User: What surface does this minibinder cover on its target, a bacteriocin from Clostridium?

Target sequence: MLVKFKNIGHSKKNFEKEIEEINYEKMLSCVTPYCCSSASSICFSFTNKEKTKGNVNANFHTIGYFEIVC

Starting binder, 90 residues: NNSYKFYDFNSEEDVKRLLEFVKEGAKSGMARELISMMKEAIEAIENGESDVENDSNLKAMAAVVESPALKKKVAKMLKELVAEFEKELQ

Computed backbone of the complex, before any changes:
């Protein structure tokens, strides 16, 4: 599966990653190089019913976006 | 426990989990910022905003919730929580 990341972290990085399955560990490893926040503060939210788009968050702040391309 | 760090904002259960996390954030000194975020989320629900590209996780949640019944429940829960936090700050 291809995951498109947009505006990640302070530097607003845009990038894509091929990952074998969508889970917290895989998604976290993709974004942590670009985040100043502690890894334990990072969470993900699905924003559509199809669960193909969402937000990357540090606690209560949105720090980027993701899209899953099947 | 890290498997619970994926939220579905169209799930009442997941919305409730996020609001419990908000309560814990208030105990860690974020109460004033969380009040501001919650007020913005309430306004987004009541104005029918749908913009998910937002600095606030709570405002993004408010924009995504599609069910009118769930929107009303979320707005009510947020208003009650704002009142509770403001009382504790007084």

Reply: It covers an exposed strand, target Cys43 to Phe46, the neighbouring patch around Tyr24, and a stretch running from the loop residue Phe60 to Thr62. The binder's N-terminal loop pairs with that strand, while its helices gather around target Phe60. However plausible, the structures and binding effects described here are computed predictions, not measurements.

User: What happens with binder serine 56 to threonine and asparagine 57 to isoleucine?

Reply: Loop residue Ser56 grazes target Phe60 and Thr62. Binder Asn57, in helix 3, lies against target Asn57 and Phe60 and hydrogen-bonds to the Asn59 backbone. The mutant far outperforms the start in silico and becomes the running best. Ile57 gives up the Asn59 bond but keeps the other contacts, and Thr56 also brushes target His61. A nonpolar side chain probably suits the Phe60 ring better, though neither substitution is tested alone.

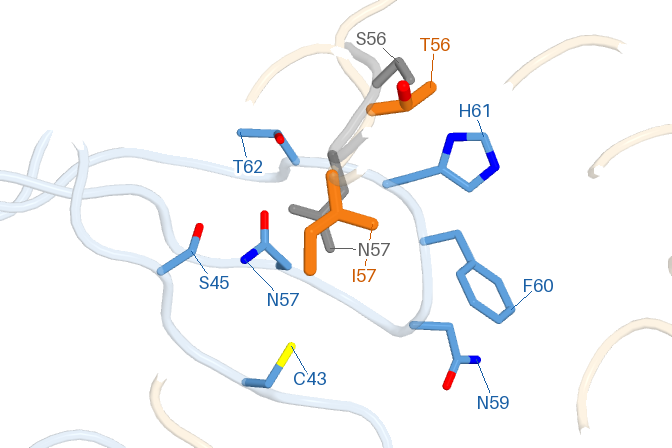
Binder serine 56 to threonine and asparagine 57 to isoleucine near target Asn57, Phe60 and Thr62, with old side chains gray, new ones orange and target residues blue. Throughout, dashed lines are the polar contacts of just the one model drawn; only those that persist from model to model count as bonds in the text.

User: And lysine 5 to leucine with threonine 56 to leucine?

Reply: Lys5, in the N-terminal loop, touches target Tyr24 and Cys43 and hydrogen-bonds to the Ser40 backbone, while Thr56 skims target Phe60 to Thr62. This pair is predicted to be very harmful and is dropped. Leu5 loses Cys43 and Ser40, and Leu56 presses against target His61. Either the lost contacts or the added bulk could be responsible.

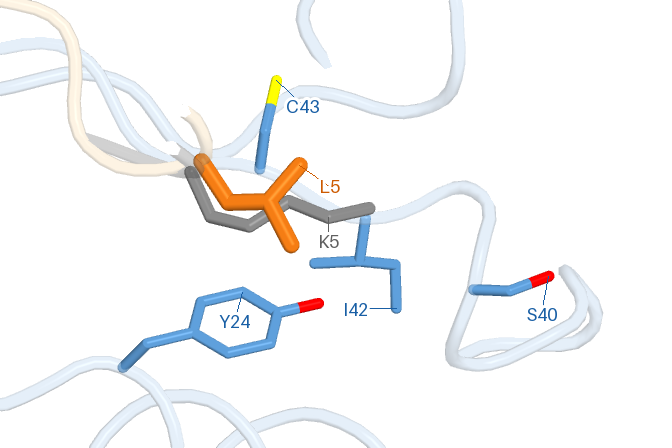
Binder lysine 5 to leucine beside target Tyr24, Ser40 and Cys43.

User: What about tyrosine 7 to isoleucine?

Reply: Tyr7, in the same loop as Lys5, covers target Cys43 and Ser45, and its backbone pairs with Phe44 and Phe46. The mutant underperforms the running best in silico, so tyrosine stays. Ile7 preserves the pairing but no longer reaches Cys43, suggesting that a broad ring covers this strand better than a short, branched side chain.

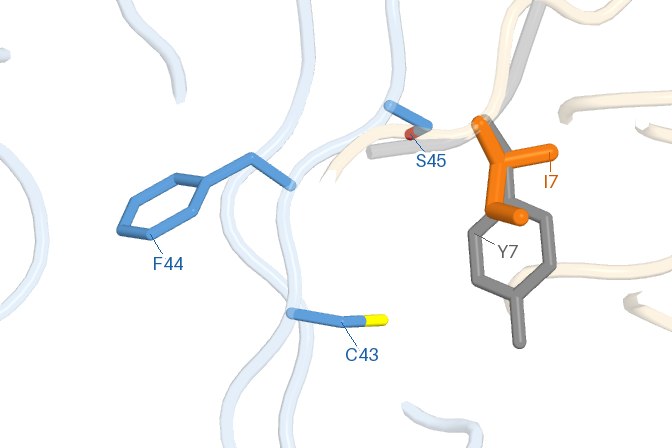
Binder tyrosine 7 to isoleucine over target Cys43, Phe44 and Ser45.

User: How do phenylalanine 9 to arginine and phenylalanine 21 to arginine fare?

Reply: Loop residue Phe9 rests on target Ser45, and Phe21, in helix 1, meets target Asn59 and Phe60. In silico the mutant underperforms by a wide margin and is set aside. It cannot be placed reliably on the target, so its contacts are unknown. Burying charges where rings once sit is plausibly costly.

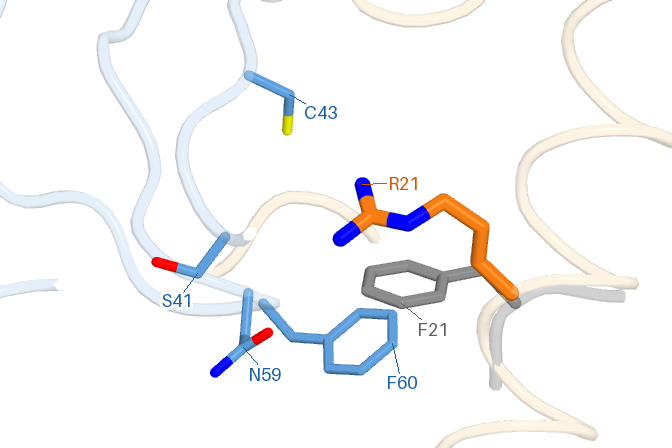
Binder phenylalanine 21 to arginine, with target Asn59 and Phe60.

User: What of lysine 5 to methionine with glutamate 66 to isoleucine?

Reply: Lys5 bonds to the target Ser40 backbone, and loop residue Glu66 forms a salt bridge with target Lys49. The combination is predicted to be harmful and is not kept. Met5 still touches target Tyr24 and Cys43, but both polar links disappear, which may account for the decline.

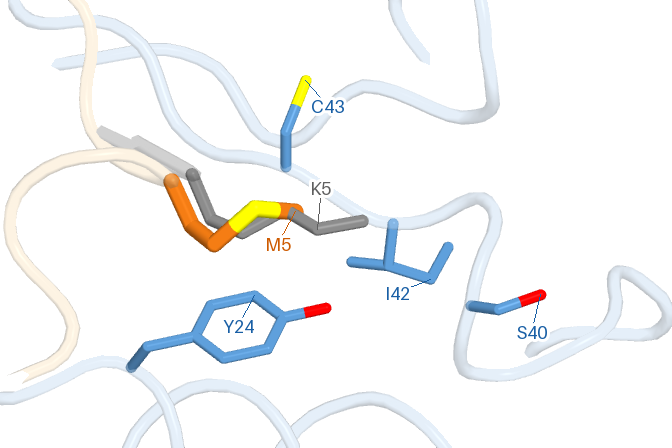
Binder lysine 5 to methionine near target Tyr24, Ser40 and Cys43.

User: And phenylalanine 6 to methionine?

Reply: From the N-terminal loop, Phe6 reaches among target Asn23, Tyr24, Met27, Phe44 and Phe46. This mutant outperforms the running best in silico and replaces it. Met6 touches the same residues except Met27, so the contacts alone don't explain the gain. A flexible nonpolar chain may settle there more easily than a rigid ring.

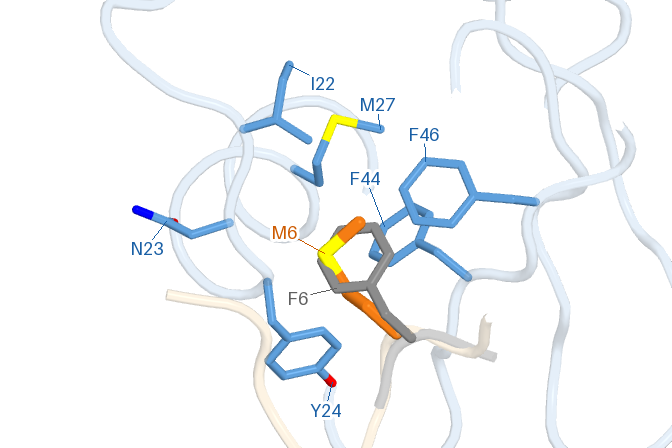
Binder phenylalanine 6 to methionine among target Tyr24, Met27, Phe44 and Phe46.

User: What do tyrosine 4 to asparagine and serine 28 to lysine do?

Reply: Neither Tyr4, in the N-terminal loop, nor Ser28, in helix 1, has a lasting target contact in this design. The substitutions are predicted to be harmless, without benefit, and are not carried forward. The new residues don't engage the target either, presumably why little changes.

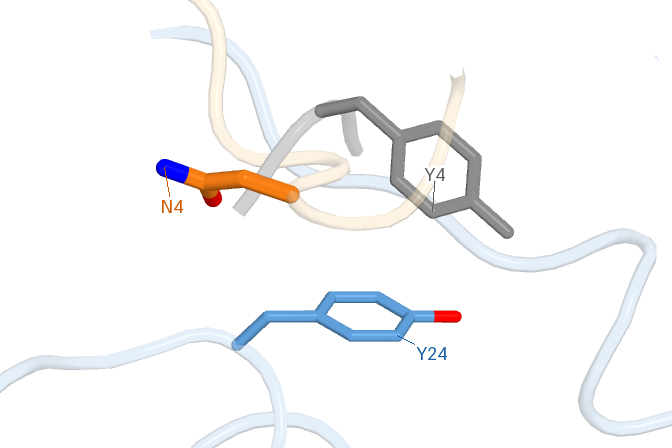
Binder tyrosine 4 to asparagine, with target Tyr24.

User: How about lysine 5 to glutamine with phenylalanine 21 to methionine?

Reply: Lys5 contacts target Tyr24, Ser40 and Cys43, and Phe21 contacts target Asn59 and Phe60. In silico the mutant is about level with the running best, which stays. The Gln5 side chain retains only Tyr24, and Met21 only Phe60. The lysine's Ser40 bond thus looks dispensable, so its loss alone is unlikely to explain the earlier mutants at position 5.

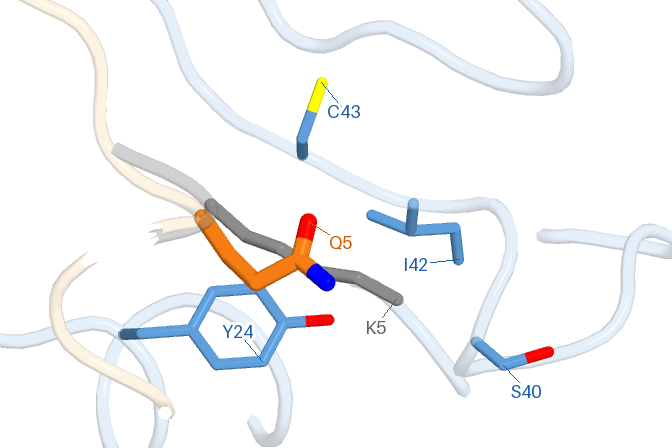
Binder lysine 5 to glutamine beside target Tyr24, Ser40 and Cys43.

User: What happens with leucine 34 to tryptophan?

Reply: Leu34, in helix 2, sits against target Phe60. The substitution is predicted to be very harmful, and leucine remains. Trp34 still touches that ring, but binder Met30 and Met37 lose their hold on it. The large indole probably crowds its neighbours away.

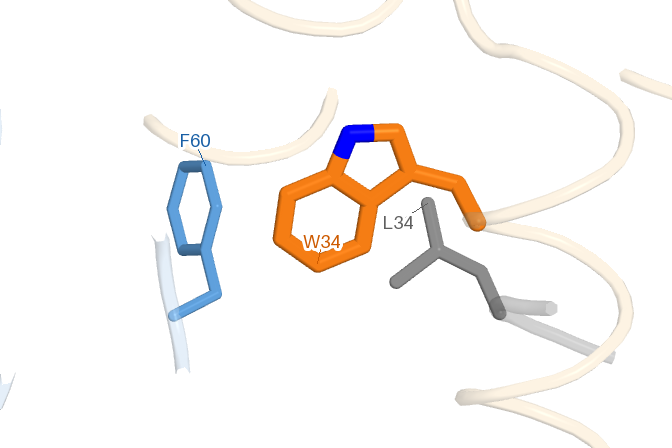
Binder leucine 34 to tryptophan at target Phe60.

User: And phenylalanine 21 to methionine with aspartate 55 to tyrosine?

Reply: Phe21 adjoins target Asn59 and Phe60, while loop residue Asp55 pairs backbone to backbone with target Thr62. The computed effect is roughly neutral, leaving the running best unchanged. Met21 again keeps Phe60, and Tyr55 keeps the backbone bond, which likely depends little on the side chain.

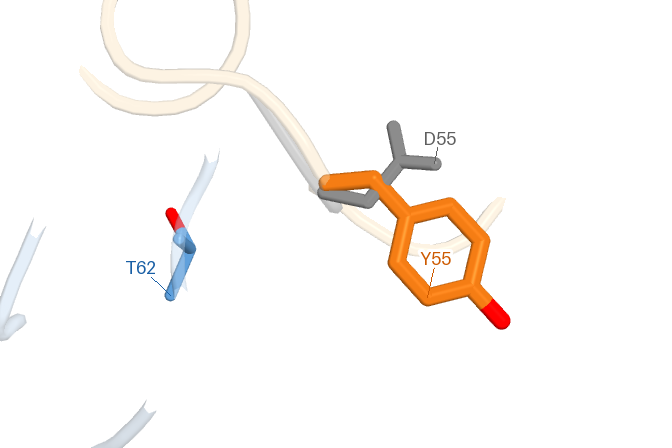
Binder aspartate 55 to tyrosine beside target Thr62.

User: What about phenylalanine 21 to histidine alone?

Reply: This swaps the ring beside target Asn59 and Phe60 for a smaller, more polar one. It is predicted to be harmless but no better, so Phe21 stays. His21 only grazes Phe60, while binder Met30 picks up target Asn59. Close packing from position 21 appears optional.

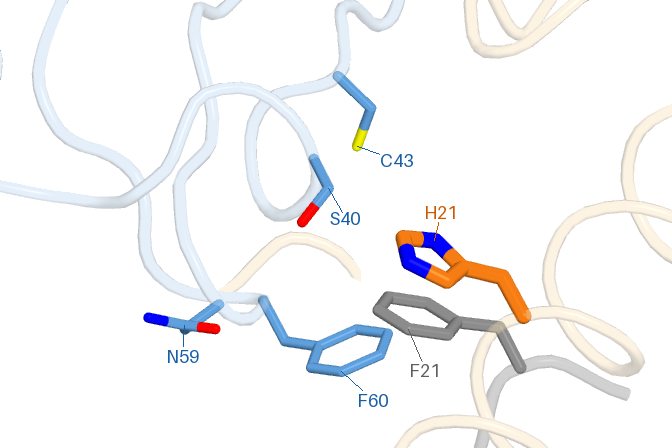
Binder phenylalanine 21 to histidine near target Asn59 and Phe60.

User: How does methionine 6 to isoleucine do alongside leucine 34 to tryptophan?

Reply: Met6 lies among target Asn23, Tyr24, Phe44 and Phe46, and Leu34 against target Phe60. The mutant heavily underperforms in silico and is discarded. Ile6 keeps those contacts, but with Trp34 present, binder Val22 and Met30 part from Phe60. Tryptophan is the likelier cause, given its similar effect alone.

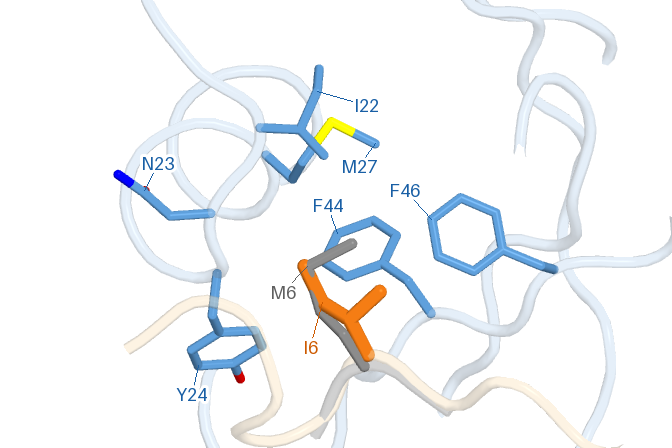
Binder methionine 6 to isoleucine among target Asn23, Tyr24, Phe44 and Phe46.

User: What of asparagine 2 to phenylalanine with asparagine 54 to serine?

Reply: Both sit in loops. In the running best, Asn2 has no persistent target contact and Asn54 only brushes target Thr62. The pair is predicted to be helpful, making this the new running best. Phe2 lies against target Ile22, Phe46 and Lys51, the Ser54 backbone hydrogen-bonds to Thr62, and binder Met6 gains target Ile22 and Met27. Covering more nonpolar surface plausibly helps, but the two contributions can't be separated.

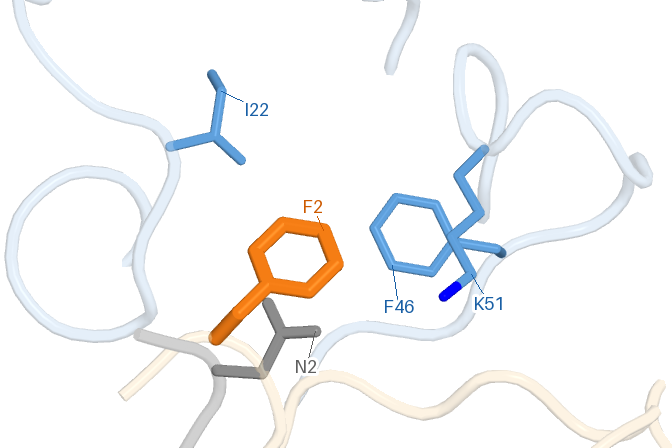
Binder asparagine 2 to phenylalanine beside target Ile22, Phe46 and Lys51.

User: And leucine 34 to valine?

Reply: This shortens the helix 2 side chain that meets target Phe60. In silico the mutant greatly underperforms, so Leu34 is retained. Val34 still touches Phe60, while farther off binder Met6 loses target Ile22 and Met27. Valine may fill the space less well, and it favors helices less. Together with the tryptophan result, this suggests a narrow size requirement.

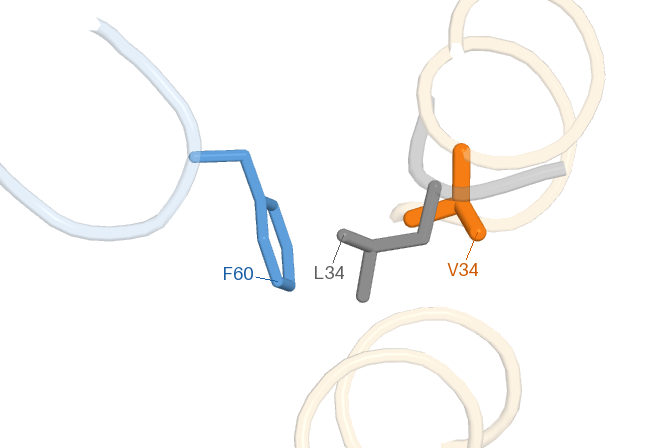
Binder leucine 34 to valine at target Phe60.

User: What do lysine 5 to asparagine and isoleucine 57 to arginine do?

Reply: Lys5 meets target Tyr24, Ser40 and Cys43, and Ile57 nestles against target Ser45, Asn57 and Phe60. These substitutions are predicted to be very harmful and are dropped. Asn5 loses Ser40 and Cys43, while Arg57 loses Ser45 and bonds to the target Asn59 backbone. Since Gln5 sheds the same contacts in a neutral mutant, suspicion falls on the charge at 57, though it isn't isolated.

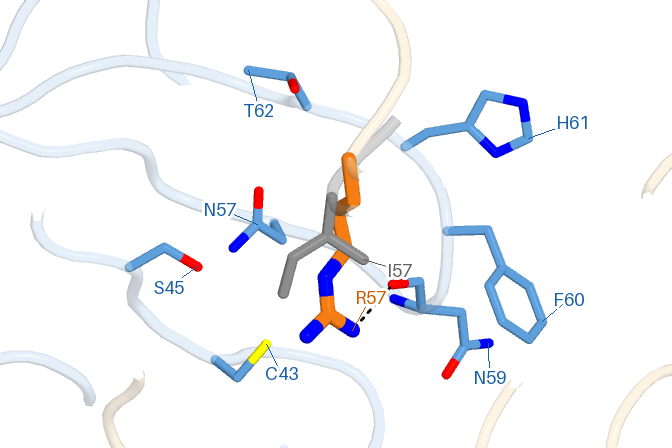
Binder isoleucine 57 to arginine near target Ser45, Asn57, Asn59 and Phe60.

User: How about lysine 5 to arginine with glutamate 53 to arginine?

Reply: Lys5 has the same partners as before, and loop residue Glu53 leans on target Tyr65. The mutant roughly matches the running best in silico and isn't adopted. Each arginine reproduces its predecessor's contacts, which suggests that touching Tyr65 requires no particular charge.

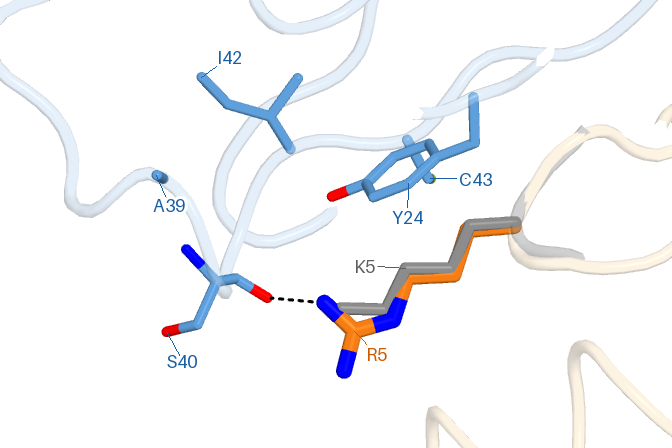
Binder lysine 5 to arginine beside target Tyr24, Ser40 and Cys43.

User: And methionine 37 to valine with aspartate 55 to glutamine?

Reply: Met37, in helix 2, spans target Phe60 and His61, and Asp55 makes its backbone bond to target Thr62. The mutant underperforms severely in silico and is not kept. Gln55 preserves the bond, but Val37 falls out of contact with the target. As position 55 tolerates tyrosine in another mutant, losing methionine's reach is the likelier cause.

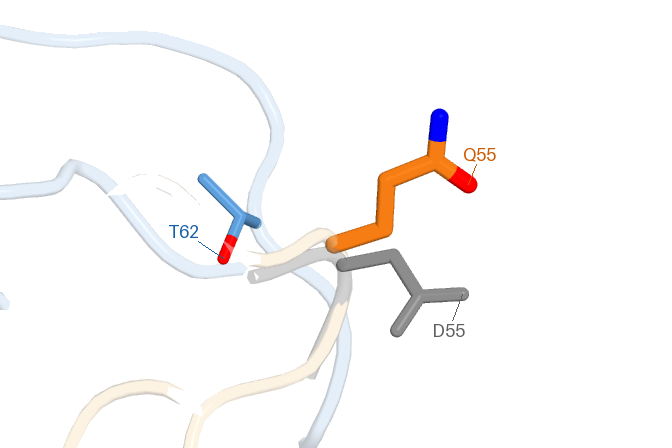
Binder aspartate 55 to glutamine beside target Thr62.

User: What happens with glutamate 66 to arginine?

Reply: In the running best, this loop glutamate only skims target Lys49. Reversing its charge is predicted to be harmless, with no gain, so Glu66 stays. Arg66 lightly touches target Thr47 instead. The position seems peripheral here, with the earlier salt bridge unnecessary.

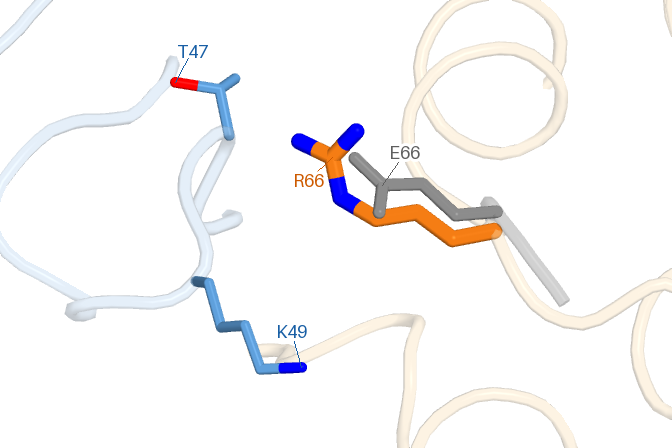
Binder glutamate 66 to arginine near target Thr47 and Lys49.

User: Which design is best overall?

Reply: It carries asparagine 2 to phenylalanine, phenylalanine 6 to methionine, asparagine 54 to serine, serine 56 to threonine and asparagine 57 to isoleucine. It far outperforms the start in silico, with a confidently predicted interface.

Its sequence: NFSYKMYDFNSEEDVKRLLEFVKEGAKSGMARELISMMKEAIEAIENGESDVESDTILKAMAAVVESPALKKKVAKMLKELVAEFEKELQ

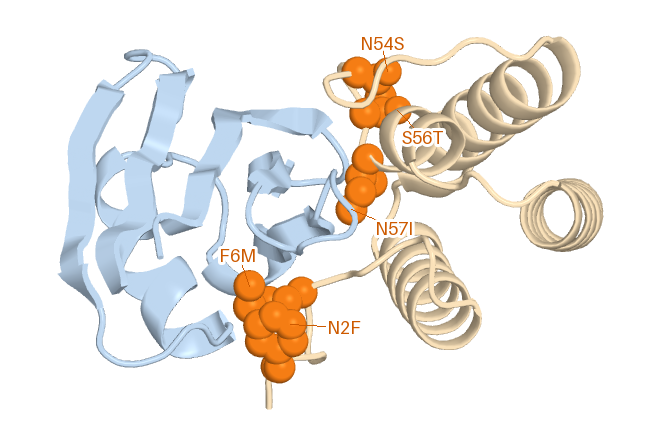
The whole complex, with the target pale blue, the binder pale orange and side chains that differ from the start as orange spheres.

User: So what does this target want from a binder?

Reply: The predictions favor a snug nonpolar socket around target Phe60, with leucine at binder position 34, a long methionine at 37 and isoleucine at 57, accompanied by Thr56. Along target Phe44 and Phe46, they favor backbone pairing from binder positions 5 and 7, a flexible methionine at 6 and a tyrosine ring at 7. Binder Phe2, covering target Ile22 and Phe46, is favored jointly with Ser54.

Binder positions 4, 5, 21, 28, 53, 55 and 66 accept some substitutions with little computed change. The predictions argue against tryptophan or valine at 34 and isoleucine at 7. Less certainly, because the substitutions come in pairs, they also argue against shortening 37, leucines at both 5 and 56, methionine at 5 with isoleucine at 66, and arginine at 57 or at both 9 and 21.